Designing an antibody against TsaE

The target is the tRNA threonylcarbamoyladenosine biosynthesis protein TsaE from Gemmatimonadota.

Target sequence: MPVAELTRDELVAWGRALGGRATGGAVITLSGDLGAGKTTLVQAIAAGLGVRDDVTSPTYGIAHRYESPRGPIWHFDLYRLRSAAELPQVGLDDALRSGGVVLIEWPEVAESSLPPSRVALRLEHMPGDVAKRRLHWTGAEA

Starting antibody Fv, with its heavy chain (HC) and light chain (LC) each numbered sequentially: VH: QVQLQQSGPGLVKPSGTLSLTCAVSGASITSKYILSWVRQSPGRGLEWIGGIILYESPHYSPSLKSRVTMSVDQPKNQFSLHLTSVTAADTAVYYCAREEGRDEYWGQGTLVTVSS VL: DIQLTQSPSSLSVSVGDRVTITCRASQAIFLNLAWYQQKPGKAPKLLLYAYGILQSGVPSRFSGSGSGTDFTLTISSLQPEDFATYYCQHLGDVSFFGGGTKVEIK

Every structure and every change in binding described here is a computed prediction, and none has been checked by experiment.

Problem: The first candidate combines HC G101→E, LC N32→Q and LC I53→Y. HC G101 in CDR-H3 hydrogen-bonds through its backbone to target Y79, LC N32 bonds to the backbone of target I62 and A63, and LC I53 rests against target E86 and Q89. How does the trio fare?

Solution: It ranks far worse, and the starting design remains the incumbent. The model cannot place the antibody reliably, so there are no new contacts to read. All three side chains grow and might crowd the interface, but no single swap can be blamed.

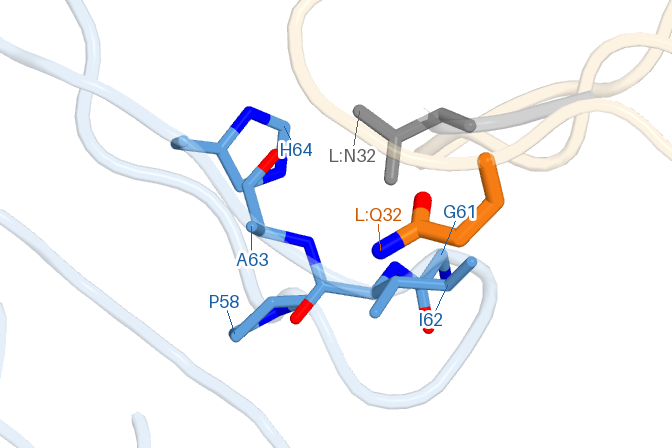
LC N32→Q laid onto the starting pose near target G61, I62, A63 and H64, with the old side chain gray, the new one orange and the target blue. Each close-up shows one of several predicted models, with close polar atoms joined by dashes; some don't hold up in repeat predictions, and the text doesn't count them.

Problem: LC L31 in CDR-L1 lies against target I62, A63 and V90. What does LC L31→S do?

Solution: Predicted affinity increases, making this the incumbent. Serine keeps touching V90 and hydrogen-bonds to its backbone, while LC A50 and LC Y51 pick up target Q89. A small polar residue probably lets the light chain settle closer to this helix.

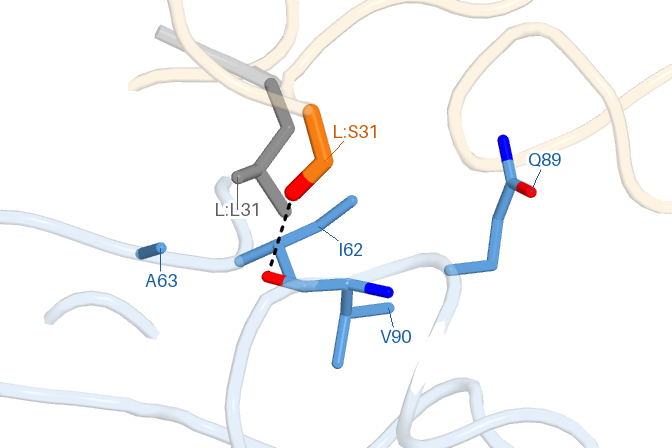
LC L31→S with target I62, A63, Q89 and V90.

Problem: HC I53 in CDR-H2 touches target L34, T59 and Y60. Does HC I53→L make a difference?

Solution: The swap is predicted to be neutral and is not kept. Leucine meets the same residues, suggesting that this patch accepts either hydrophobic shape.

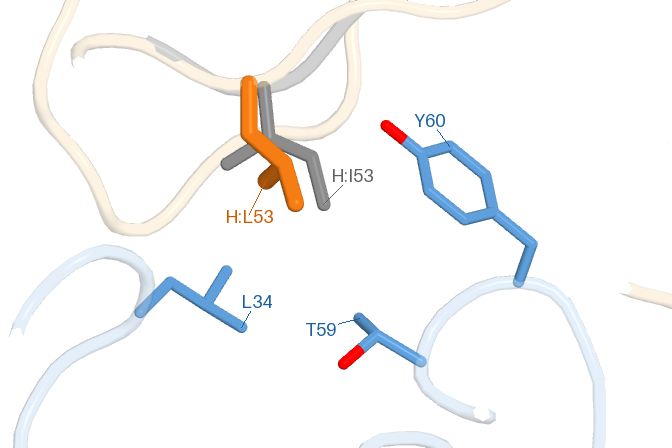
HC I53→L with target L34, T59 and Y60.

Problem: HC G101 has only its backbone bond to target Y79, and LC I53 in CDR-L2 sits against target E86 and Q89. What comes of HC G101→R with LC I53→L?

Solution: The pair scores above the incumbent and replaces it. Arginine lies along Y79 and hydrogen-bonds to that residue's backbone, while its own backbone bonds to target R82. HC I34 and HC E99 lose their contacts with Y79. The leucine keeps isoleucine's partners, so the arginine is the likelier contributor, though neither swap is tested alone.

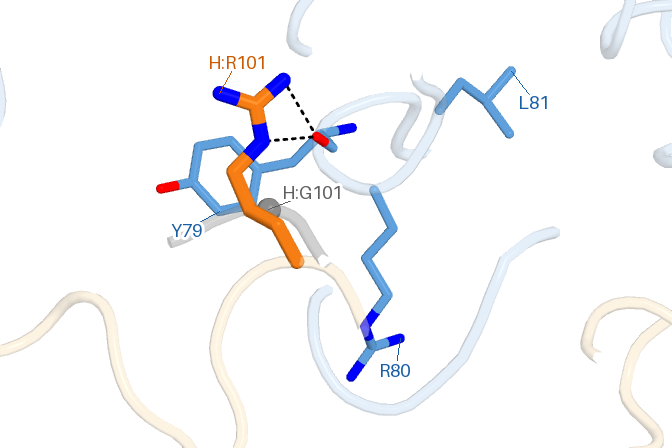
HC G101→R with target Y79, R80 and L81.

Problem: LC Y49, a framework residue, leans on target I62 and R80 and hydrogen-bonds to R80. How does LC Y49→D compare?

Solution: It is predicted to be strongly deleterious, with no dependable binding arrangement, and is dropped. Aspartate could pair with arginine in principle, but it is probably too short and polar to replace a ring that spans both I62 and R80.

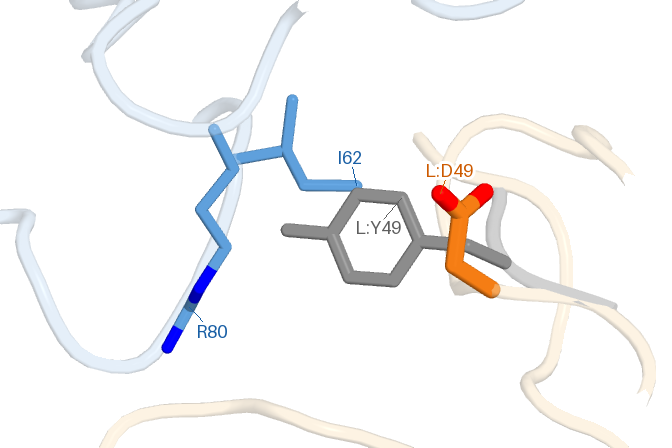
LC Y49→D laid onto the incumbent's pose near target I62 and R80.

Problem: LC G92 in CDR-L3 only grazes target Y60 and G61. What is the effect of LC G92→A?

Solution: It ranks better and is carried forward. The alanine backbone hydrogen-bonds to the backbone of Y60, LC D93 gains contact with Y60, and HC E100 bonds to target Y79. Alanine is less flexible than glycine and may steady the loop while adding little bulk.

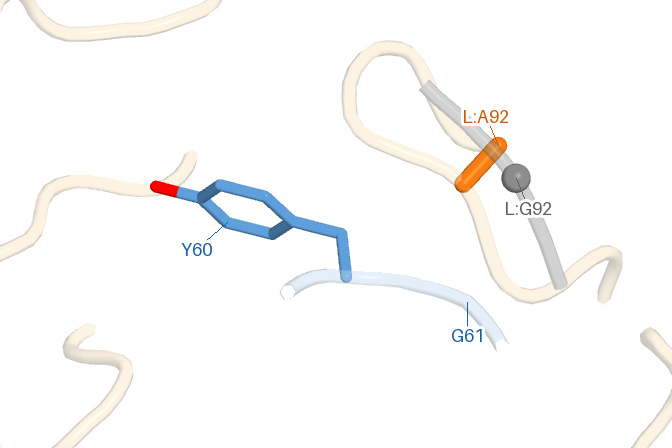
LC G92→A with target Y60 and G61.

Problem: HC E100 in CDR-H3 now hydrogen-bonds to target Y79, and LC L53 contacts target E86 and Q89. Where do HC E100→V and LC L53→F leave the design?

Solution: Predicted affinity decreases sharply, so the incumbent stays. Valine cannot make the side-chain bond and hardly reaches Y79, while phenylalanine keeps leucine's partners. The lost bond or the larger ring could be responsible. Both candidates with an aromatic at LC 53 fare badly, but each carries other swaps.

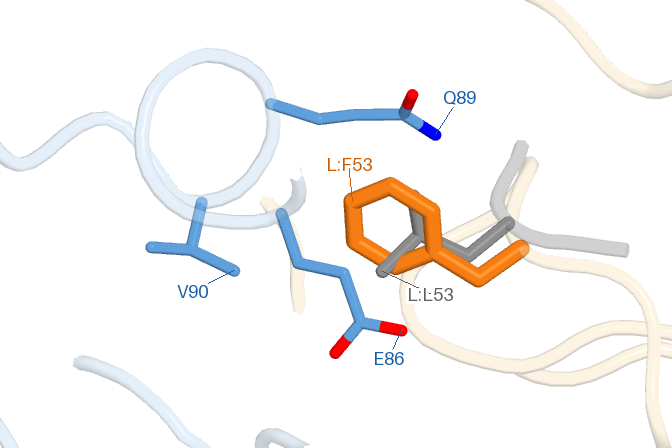
LC L53→F with target E86, Q89 and V90.

Problem: HC E99 in CDR-H3 lies against target R80 and forms a salt bridge with it. What happens with HC E99→I?

Solution: This one scores below the incumbent and is set aside. Isoleucine still touches R80 but cannot pair with its charge. New contacts appear with target L34, Y60 and Y79, while HC E100 loses its bond to Y79. The missing salt bridge is the simplest explanation.

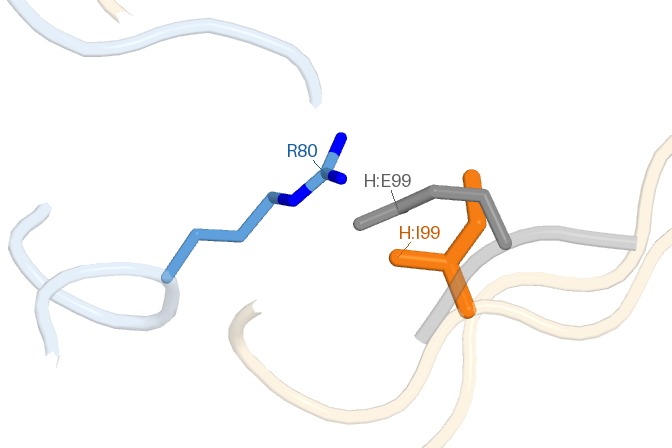
HC E99→I with target R80.

Problem: LC Y51 in CDR-L2 rests against target Q89. How does LC Y51→L rank?

Solution: It ranks far worse and is discarded. Leucine scarcely meets Q89, and farther away HC E100 and HC R102 lose hydrogen bonds to target Y79 and R80, although other residues gain bonds to both. The broad tyrosine ring seems to supply a surface that leucine cannot.

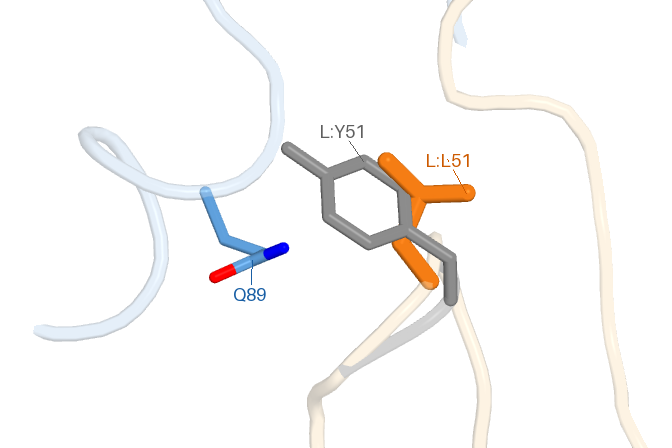
LC Y51→L with target Q89.

Problem: With LC Y51 still against target Q89, what does LC Y51→S bring?

Solution: It is predicted to be harmful, and tyrosine stays. Serine also falls short of Q89, and LC S31 loses its packing against target V90. A hydroxyl alone apparently cannot replace the ring. The contacts do not explain why serine costs less than leucine.

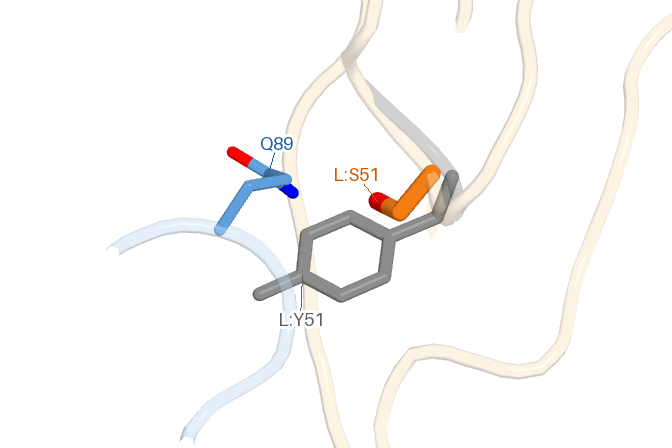
LC Y51→S with target Q89.

Problem: LC D93 in CDR-L3 touches target T56 and Y60. How does the design respond to LC D93→W?

Solution: Predicted affinity decreases, and the swap is not adopted. Tryptophan keeps both partners and adds target S57, and HC R101 reaches target W106, but HC E100 loses its bond to target Y79. The bulky ring may shift the fit, though the contacts give no clear cause.

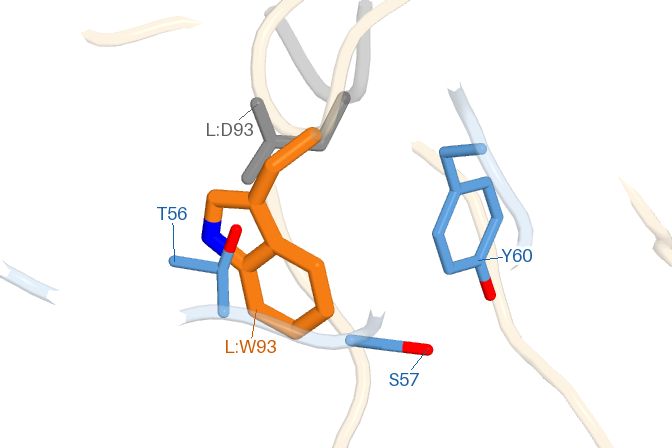
LC D93→W with target T56, S57 and Y60.

Problem: LC F30 in CDR-L1 lies against target R65 and W74, LC S56 in CDR-L2 brushes target R82, and LC S95 in CDR-L3 has no lasting target contact. What follows from LC F30→L, LC S56→R and LC S95→R together?

Solution: The set is predicted to be beneficial and becomes the incumbent. Leucine lies along target A63, H64 and R65, and LC R56 rests against R82. LC R95 touches target Y60 and bonds to its backbone, while the backbones of HC G51 and HC I52 also bond to Y60. The new arginines sit near the like charges of target R82 and R80, respectively. A closer grip on Y60 may outweigh that repulsion, but the credit belongs to the set.

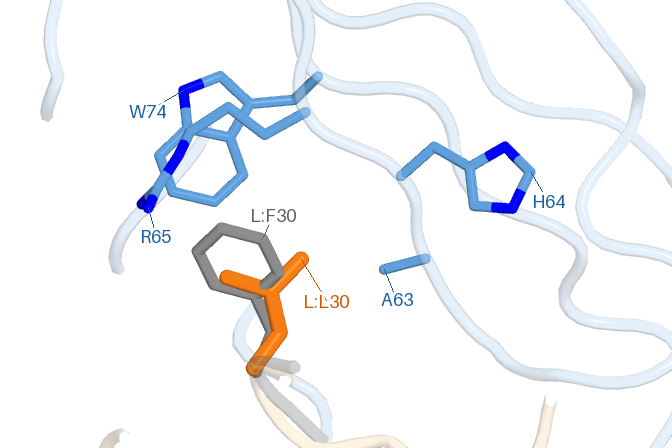
LC F30→L with target A63, H64, R65 and W74.

Problem: HC H59 in CDR-H2 contacts target Y60, and LC S31 touches target V90 and bonds to its backbone. What do HC H59→M and LC S31→Y do?

Solution: The candidate ranks worse, leaving the incumbent in place. Methionine still meets Y60. Tyrosine covers target V90 and G91 but gives up the backbone bond. That fits the earlier preference for serine over leucine here, although the methionine may share the cost.

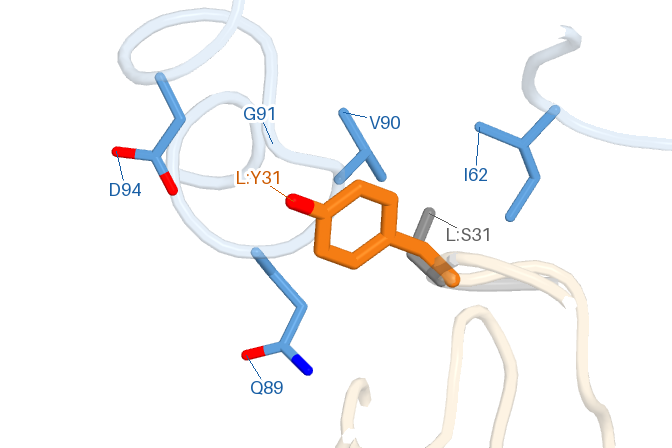
LC S31→Y with target I62, Q89, V90 and G91.

Problem: HC R102 in CDR-H3 bonds to the backbone of target R80, lies against target R82 despite their like charges, and forms a salt bridge with target E86. In CDR-L2, LC G52 skims target Q89 and LC L54 skims R82. How do HC R102→I, LC G52→D and LC L54→K fare?

Solution: They score far below the incumbent and are left behind. Isoleucine touches R80 and R82 but loses the hydrogen bond and salt bridge. Aspartate still only skims Q89, lysine makes a backbone bond to R82, and LC S31 loses its bond to target V90. The lost arginine interactions are a plausible cause, though the three swaps are not separated.

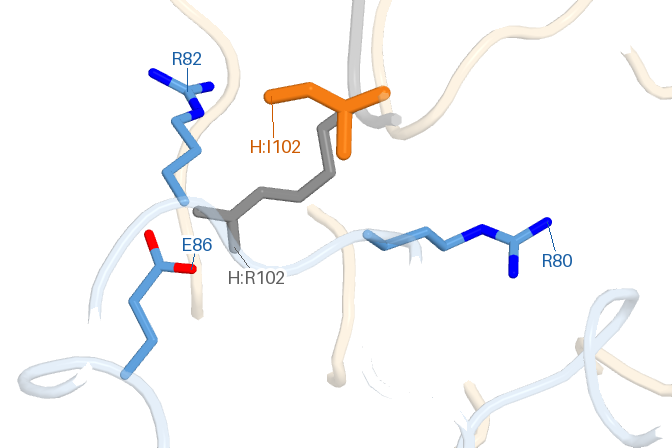
HC R102→I with target R80, R82 and E86.

Problem: HC G51 in CDR-H2 bonds through its backbone to target Y60, and LC A92 now only lightly contacts target Y60 and G61. What is the result of HC G51→L with LC A92→E?

Solution: Predicted affinity decreases steeply, and neither swap is kept. Glutamate hydrogen-bonds to target T56 and H64, and leucine presses against Y60, but the backbone bonds from HC 51 and HC I52 to Y60 disappear. Added bulk at either position may push Y60 out of its seat.

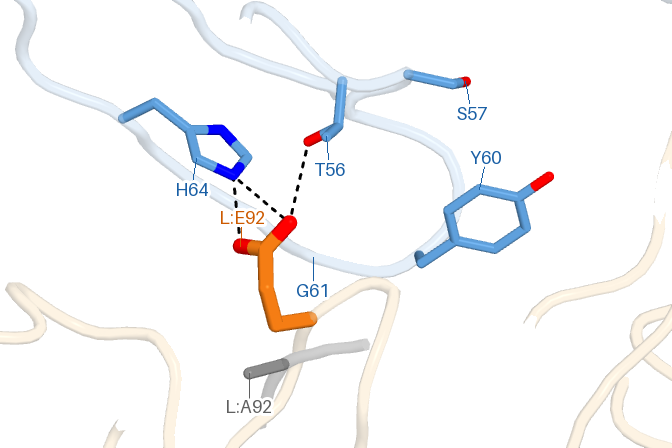
LC A92→E with target T56, Y60, G61 and H64.

Problem: HC R102 still engages target R80, R82 and E86. What does HC R102→G do on its own?

Solution: It is predicted to be deleterious and is not retained. Glycine makes only faint contact with R80 and R82, and the E86 salt bridge is gone. This single swap suggests that the arginine's interactions are worth more than any repulsion from R82.

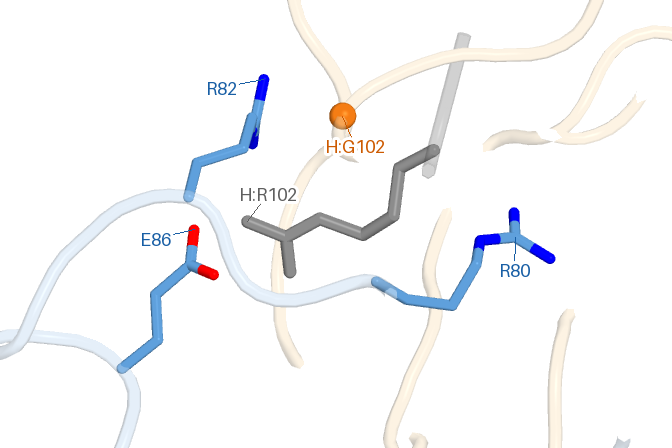
HC R102→G with target R80, R82 and E86.

The best design overall carries HC G101→R and LC F30→L, L31→S, I53→L, S56→R, G92→A and S95→R. It ranks far better than the start, and its interface is predicted with confidence.

Final sequence: VH: QVQLQQSGPGLVKPSGTLSLTCAVSGASITSKYILSWVRQSPGRGLEWIGGIILYESPHYSPSLKSRVTMSVDQPKNQFSLHLTSVTAADTAVYYCAREERRDEYWGQGTLVTVSS VL: DIQLTQSPSSLSVSVGDRVTITCRASQAILSNLAWYQQKPGKAPKLLLYAYGLLQRGVPSRFSGSGSGTDFTLTISSLQPEDFATYYCQHLADVRFFGGGTKVEIK

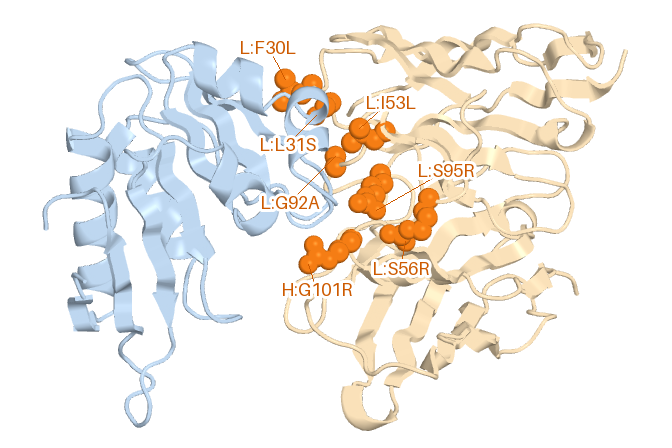
The whole final complex, with the target pale blue, the antibody pale orange and side chains that differ from the start as orange spheres.

Along the target's Y79 to E86 stretch, the predictions favor a charged CDR-H3. HC E99 pairs with target R80, HC D103 with R82 and HC R102 with E86, while HC R101 lies along Y79 and R80. The framework tyrosine at LC 49 supports this patch by spanning target I62 and R80.

Around target Y60, they favor small residues at HC 51 and LC 92, isoleucine or leucine at HC 53, and hydrogen bonds involving the backbone. Beside the target's I62 to R65 stretch and the helix bearing Q89 and V90, they favor serine at LC 31, tyrosine at LC 51 and an aliphatic residue at LC 53, with asparagine retained at LC 32. Leucine at LC 30 and the arginines at HC 101, LC 56 and LC 95 have support only in combination with other swaps.

The predictions argue against removing the charge at HC 99 or HC 102, replacing the tyrosines at LC 49 or LC 51 with smaller residues, and adding bulk at LC 31 or LC 93. Extra contact surface alone does not earn a better rank, particularly when it comes at the expense of a salt bridge or a bond to the target's backbone.